Designing a minibinder for trehalose 6-phosphate phosphatase

The target is trehalose 6-phosphate phosphatase from Lolium.

Target sequence: MFTHMLCPSMFVFSLKATECLEKALQGIGGIFVENNKFCVSVHFRNVDQKDWDLVEATVKTVLRDFPALRLDTGKMVWEFRSKEVFTKGDAVEYLFNHLLEDLKTDRSRVLAIHIGDDKTDEDAFKMLGEKGYGFGILVTTEPKPTRALYSLEDPSEVMEFLEKLVKWKEEEDGITELP

Starting binder: MKDYKIIFYSFNGDFLALVIWDPNSDKNKAYLIIFSKSLSDKIDKSIKEILKKLIKDYDPDYDYFYFDFR

In silico complex, binder last:
């Protein structure tokens, strides 16, 4: 598990929020608290229905200790989430910066390439271009507006791209230009 | 293929990330290649074949700095 000081507050608080929820909900049978780093979930499907209002009140009381988090509800679940939006662009930027730390290098020495096929990938394409970290590749059989720099039609073309990248890297070590 | 270090990342099952980095080159440039989950499921066999070409002695049981952001 990674703690991230530069990410949405959920990364910073997820362990503490889990501990607080588990302590506060102690004694209510059927509770399951799940820490998913980006969301802490309180599942109450197996809780006796007479206790459901108590679960809700308890969760809301714990939330007061975490002003950077909001409370959402789903099917038989209460969720603590960051008030900040966290998109695929945010996730890719997090991975990029984490890689810089792991490799002990700087952004001029890393090229990010995000290959995606749906609308939610457009956030990553946009972020990469705006920050200058790299570029996106859209995989689609239909022409459509995109922030990706390139497009490919299907998974076999993705394979061809990767093979060309490997050959180019072998021949031109340190060169990052692509056709 | 040269001796590259491969680093894998997973982000709550939504991505497959591949890092290609040669720690022995004085140029030491890296590629961060990220596939959305829906696309990675379609090309999973192709990714494994690429990894075999990138790593001389690829071992799927070897820990190549795997991270899971759940």

All structures and outcomes here are computed predictions, and none has been checked by experiment.

What happens when the starting binder changes lysine 2 to tyrosine, isoleucine 7 to phenylalanine, serine 36 to tyrosine and glutamate 49 to phenylalanine?

Prediction: Together they are expected to hurt badly, and no reliable complex emerges. Binder Ser36 originally makes a backbone hydrogen bond with target Ile115, while the other three only graze the target. The new rings may crowd the interface or disturb the fold, but none can be singled out.

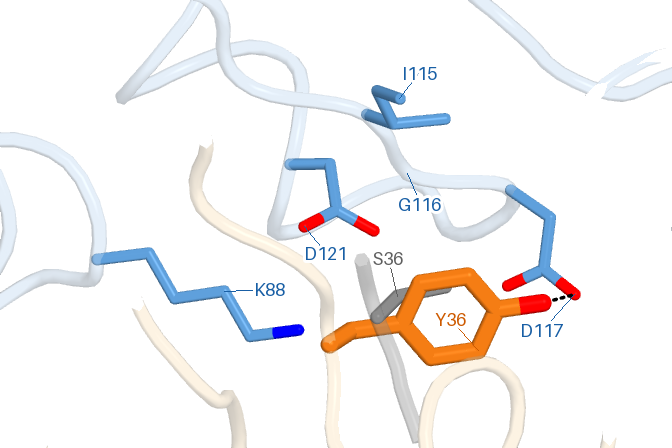
Serine 36 to tyrosine near target Lys88, Ile115 and Asp117, with the old side chain gray, the new one orange and target residues blue. Only one of the repeated predictions is pictured each time, with dashes for its possible hydrogen bonds; the discussion ignores those that don't recur across predictions.

How about phenylalanine 15 to leucine, in the binder's second strand?

Prediction: The mutation is predicted to be neutral, so the starting design remains the current lead. The ring rests on target Ala91 and Val92, whereas leucine leans on target Lys88. A smaller hydrophobic side chain seems tolerable here.

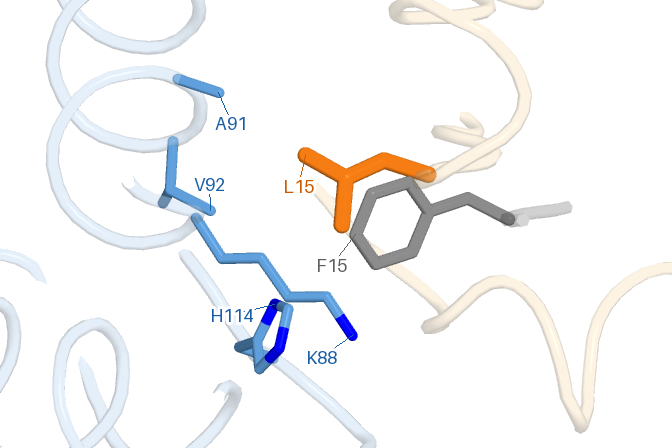
Phenylalanine 15 to leucine, with target Lys88, Ala91, Val92 and His114.

What if the binder changes tryptophan 21 to proline, alanine 30 to glycine, leucine 32 to phenylalanine and leucine 39 to glutamate?

Prediction: The variant ranks far worse and has no dependable pose. In the current lead, binder Ala30 and Leu32 hydrogen-bond through their backbones along target Arg109, Leu111 and Ile113. Binder Trp21 covers target Leu103, and binder Leu39 meets target Ile115 and Val139. Proline and glycine can destabilize strands, and glutamate suits a nonpolar patch poorly, so several causes are plausible.

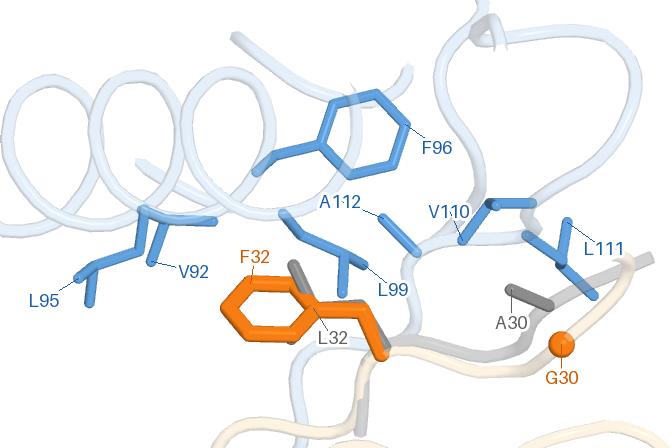
Leucine 32 to phenylalanine and alanine 30 to glycine, with target Leu95, Phe96, Leu99 and Leu111.

And if it changes asparagine 12 to leucine, tryptophan 21 to lysine, isoleucine 47 to asparagine and isoleucine 50 to arginine?

Prediction: Predicted affinity rises, and this variant becomes the current lead. As the pose shifts, binder Leu12 finds target Phe38 and Leu95, and binder Asn47 finds target Ser156 and Met159; neither position had a steady partner before. Binder Lys21 mostly lets go of target Leu103. Binder Arg50 retains isoleucine's contact with target Met159 while adding a hydrogen bond to target Ser156 and a salt bridge to target Glu163. Its long, charged side chain seems suited to this mixed surface, though the gain belongs to the whole set.

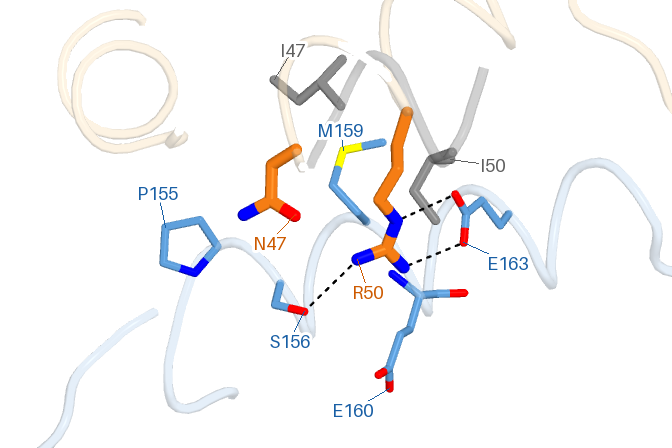
Isoleucine 50 to arginine and isoleucine 47 to asparagine near target Ser156, Met159 and Glu163, with the old binder laid onto the new pose.

What does asparagine 47 to tyrosine do in the binder's helix?

Prediction: The predicted effect is strongly negative, with no trustworthy pose. Asparagine lies against target Ser156 and Met159, and that space may be too tight for an aromatic ring.

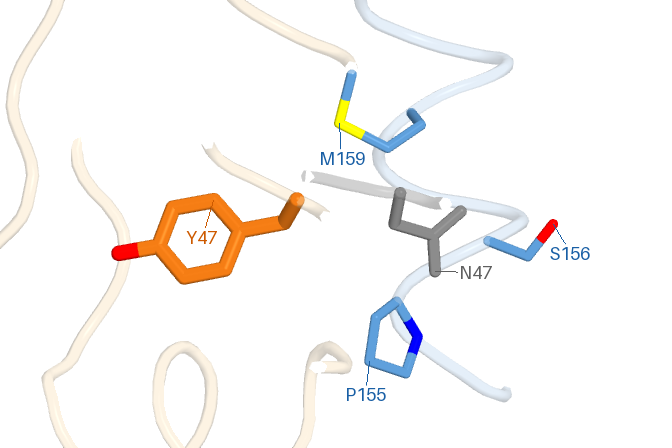
Asparagine 47 to tyrosine near target Pro155, Ser156 and Met159, with the variant laid onto the earlier design's pose.

Suppose the binder changes tyrosine 9 to leucine, leucine 16 to phenylalanine, asparagine 47 to valine and tyrosine 66 to histidine. What follows?

Prediction: Predicted affinity falls sharply. The pose moves, binder Val47 keeps target Met159 but not Ser156, and binder Arg50 loses its hydrogen bond to that serine. The other mutated positions have little or no target contact before or after, so they could be acting through the binder's fold.

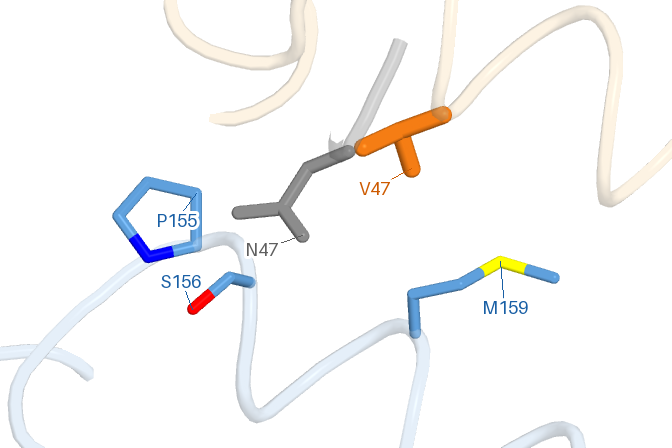
Asparagine 47 to valine, with target Pro155, Ser156 and Met159.

What about isoleucine 6 to valine, in the binder's first strand?

Prediction: The ranking is essentially unchanged, and the current lead stays. Isoleucine rests against target Val166, which the shorter valine only brushes. That contact apparently has some slack.

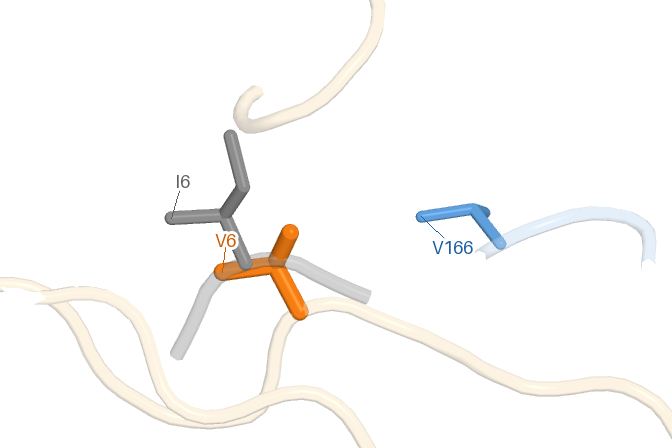
Isoleucine 6 to valine beside target Val166.

How does the binder respond to arginine 50 to leucine?

Prediction: This mutation is expected to hurt. Leucine keeps no steady contact where arginine engages target Ser156, Met159 and Glu163. Because it is the only mutation, the trial suggests that arginine's reach and polar tip matter here.

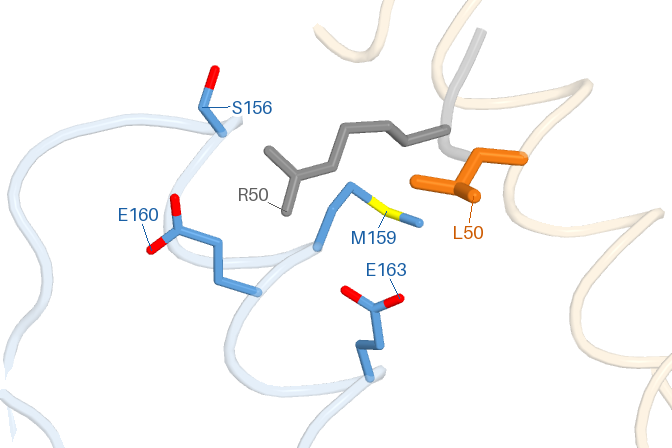
Arginine 50 to leucine, with target Ser156, Met159, Glu160 and Glu163.

What comes of phenylalanine 35 to isoleucine, in the binder's third strand?

Prediction: It is predicted to be beneficial and joins the current lead. Phenylalanine touches target Ile115 and Val158, and isoleucine keeps only Ile115. Meanwhile, binder Leu39 gains target Gly116, and binder Asp14 forms a salt bridge with target Arg81. A compact, branched side chain that favors strands may let the neighboring residues settle better.

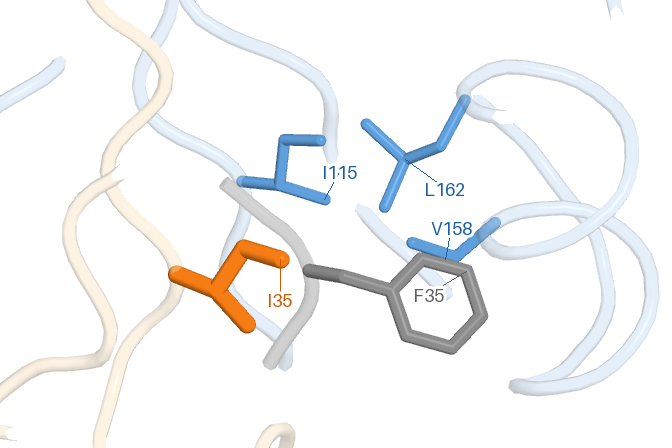
Phenylalanine 35 to isoleucine, with target Ile115, Val158 and Leu162.

What is the effect of lysine 29 to isoleucine, in the loop before that strand?

Prediction: The design ranks much worse. Binder Lys29 only skims target Arg109 and Pro179, while isoleucine sits against Arg109. The pose shifts, however, and binder Ile20 loses target Val166. The local contacts do not explain so large a drop; perhaps this loop prefers a flexible, polar residue.

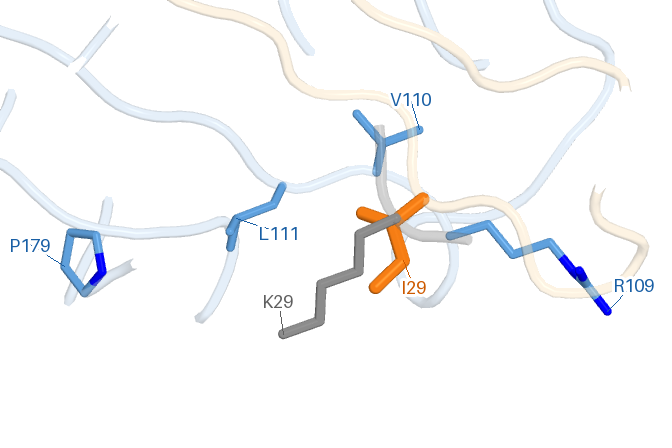
Lysine 29 to isoleucine, with target Arg109, Val110, Leu111 and Pro179.

What if the binder changes leucine 32 to isoleucine and tyrosine 58 to phenylalanine?

Prediction: The pair is predicted to be neutral and is not kept. In a shifted pose, binder position 32 trades target Leu95 and Ala112 for Leu99, Leu100, Leu103 and Val110, retaining Phe96 and its backbone hydrogen bonds. This looks like an even exchange of hydrophobic partners. Binder position 58 has no steady contact either way.

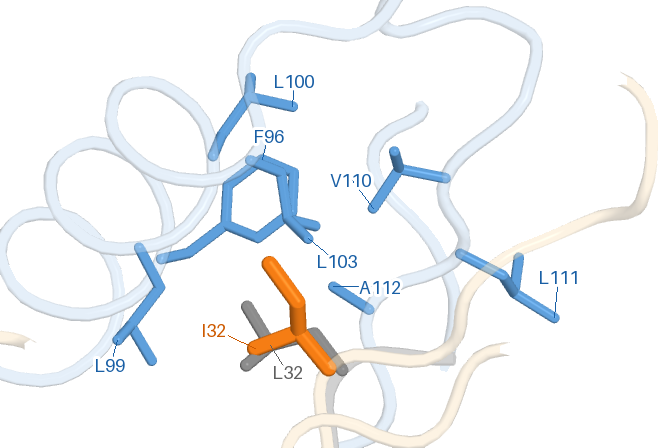
Leucine 32 to isoleucine, with target Phe96, Leu99, Leu103 and Val110.

How does the binder fare with isoleucine 35 to glutamate and leucine 39 to methionine?

Prediction: The predicted effect is severely negative, and no convincing complex forms. Both original side chains press on target Ile115, with binder Leu39 also reaching target Gly116 and Val139. Burying a charge there is the likelier problem, although methionine's part cannot be separated.

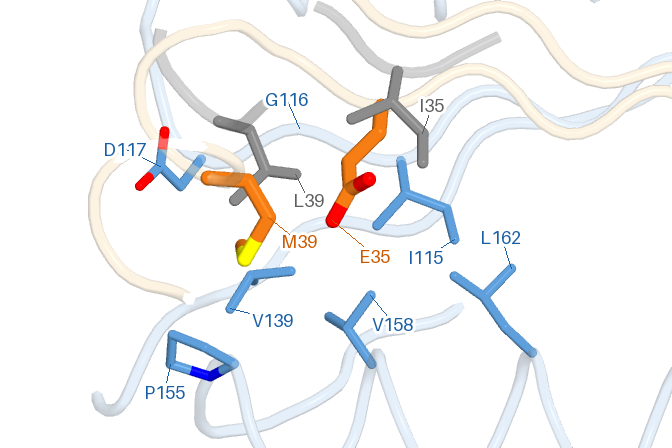
Leucine 39 to methionine and isoleucine 35 to glutamate, with target Ile115, Gly116 and Val139.

And with leucine 54 to methionine, in the binder's helix?

Prediction: Predicted affinity falls. Both side chains touch target Leu162, Glu163 and Val166, so the immediate partners offer no explanation. Elsewhere, binder Ile33 loses target Ile115 and binder Ile43 loses target Val158, hinting that methionine unsettles the surrounding packing.

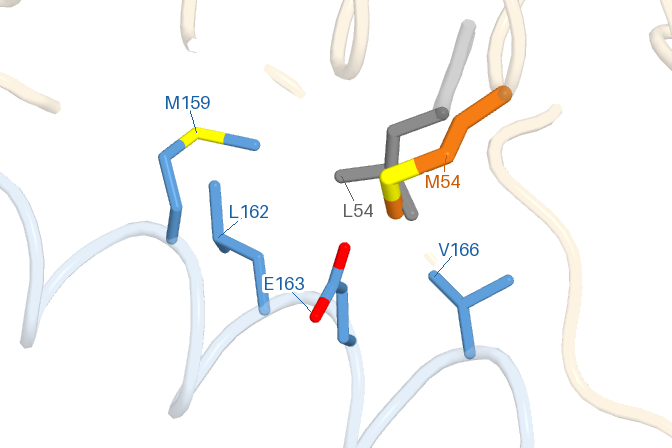
Leucine 54 to methionine, with target Met159, Leu162, Glu163 and Val166.

What happens when the binder changes serine 10 to glutamate and leucine 32 to methionine?

Prediction: The pair is expected to help, and both mutations enter the current lead. The pose adjusts, and binder Met32 exchanges target Leu95 and Ala112 for Leu99 and Val110, keeping Phe96 and the strand pairing. Flexible methionine may fit this hydrophobic patch well, but isoleucine reaches those residues too without a predicted gain. Binder position 10 has no steady contact before or after, yet an indirect contribution remains possible.

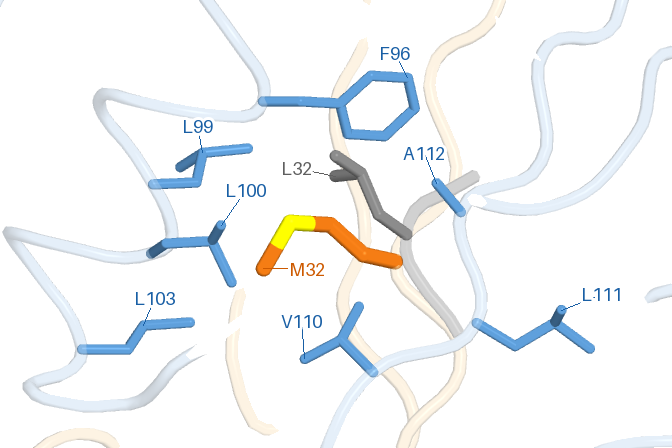
Leucine 32 to methionine, with target Phe96, Leu99, Val110 and Ala112.

What about asparagine 47 to arginine together with phenylalanine 69 to tyrosine?

Prediction: This binder ranks far worse. Its Arg47 keeps target Met159 and adds a salt bridge to target Glu163. Near the binder's end, though, Tyr69 loses phenylalanine's contacts with target Leu103, Thr105 and Arg109. The pose shifts, and binder Leu12 and Phe15 leave target Leu95. Either mutation could be responsible, and the new salt bridge does not appear to offset the losses.

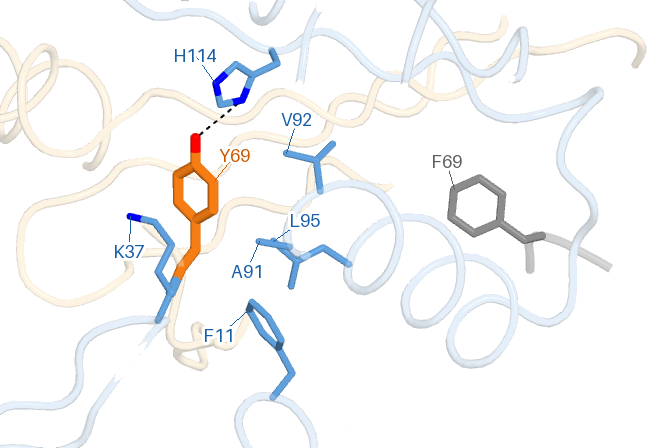
Phenylalanine 69 to tyrosine, with target Phe11, Lys37, Leu95 and His114 and the old binder laid onto the new pose.

What does isoleucine 43 to phenylalanine do in the binder's helix?

Prediction: Predicted affinity holds about level, so isoleucine stays. The ring keeps target Pro155 and Met159 but gives up Val158 as the pose moves. This site seems able to accommodate extra hydrophobic bulk without rewarding it.

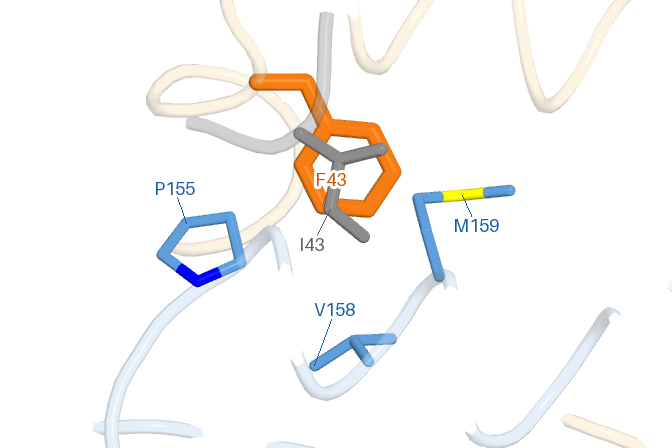
Isoleucine 43 to phenylalanine near target Pro155, Val158 and Met159, with the old binder laid onto the new pose.

Suppose the binder changes leucine 12 to glutamine, phenylalanine 15 to arginine, tyrosine 31 to lysine and serine 36 to glycine. How does it rank?

Prediction: It ranks much worse. Binder Gln12 and Arg15 make no steady contacts, whereas their predecessors both cover target Leu95, with the phenylalanine also reaching target Lys88, Ala91, Val92 and His114. Binder Lys31 keeps target Leu111 but swaps Leu165 for Ile175, and binder Gly36 preserves the backbone bond to target Ile115. Lost hydrophobic packing is a plausible cause, though no mutation is isolated.

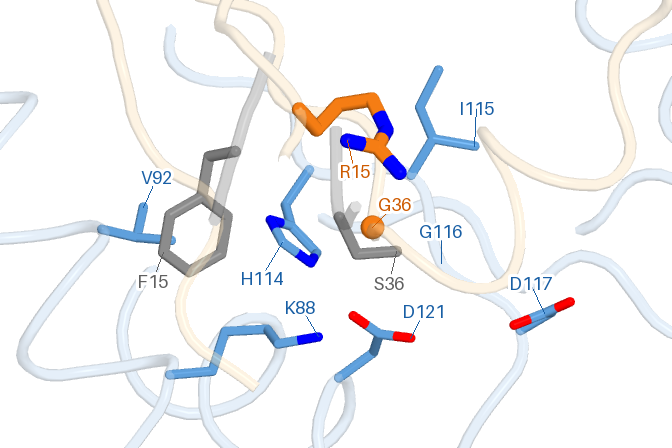
Phenylalanine 15 to arginine and serine 36 to glycine, with target Lys88, Val92, His114 and Ile115.

What if the binder changes lysine 29 to glutamate, serine 36 to arginine, serine 46 to alanine and leucine 51 to methionine?

Prediction: The set is predicted to be deleterious. Binder Arg36 adds salt bridges to target Asp118 and Asp121 and a hydrogen bond to target Thr120, but lies near the like charge of target Lys88. Binder Glu29 loosens lysine's hold on target Arg109 and Val110. Binder position 46 remains marginal, and position 51 stays on target Met159. In the shifted pose, binder Arg50 loses its bond to target Ser156. Repulsion and lost contacts may outweigh the additions.

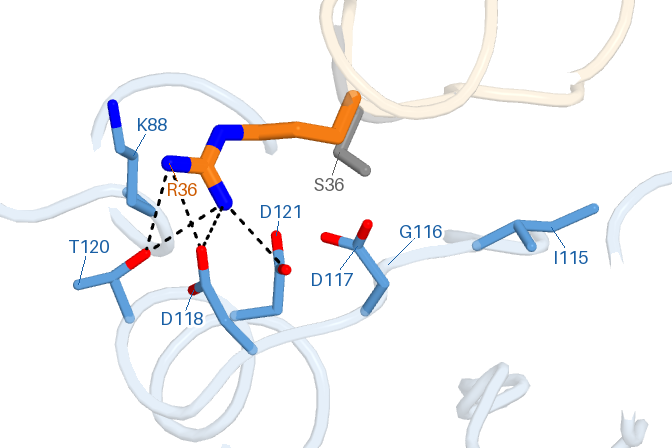
Serine 36 to arginine near target Lys88, Asp118, Thr120 and Asp121, with the old binder laid onto the new pose.

The current lead is therefore the best design overall, ranking far better than the start. It carries Glu10, Leu12, Lys21, Met32, Ile35, Asn47 and Arg50.

Final binder: MKDYKIIFYEFLGDFLALVIKDPNSDKNKAYMIIISKSLSDKIDKSNKERLKKLIKDYDPDYDYFYFDFR

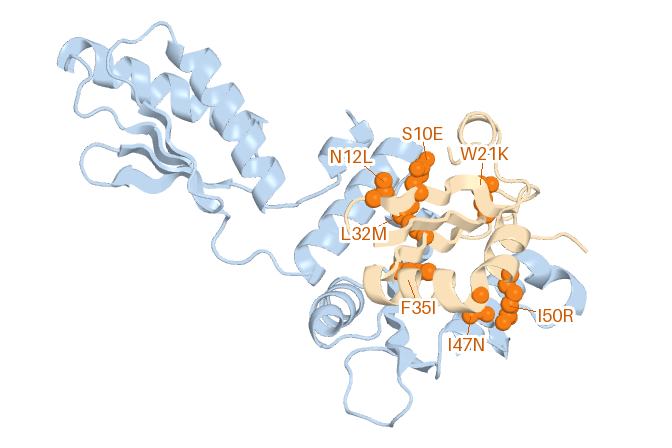
The final complex, with the target pale blue, the binder pale orange and side chains that differ from the start as orange spheres.

What, then, does this target want? The predictions favor a binder strand, positions 30 to 36, whose backbone pairs with target Arg109 through Ile115. Hydrophobic side chains flank it. On one side, binder Leu12, Phe15, Met32 and Ile34 cover the target helix bearing Val92, Leu95, Phe96 and Leu99, with binder Phe69 nearby on target Leu103. On the other, binder Ile35 and Leu39 meet target Ile115, while binder Ile43 and Leu54 line the target helix running from Pro155 past Val166.

At the polar margins, the predictions favor binder Arg50 reaching target Ser156 and Glu163, a modest asparagine at binder position 47 and lysine at 29. They argue against a bulky ring at 47, leucine at 50, isoleucine at 29 and methionine at 54. Less certainly, since these mutations come in groups, they discourage charges on the hydrophobic patches and large side chains at binder position 36.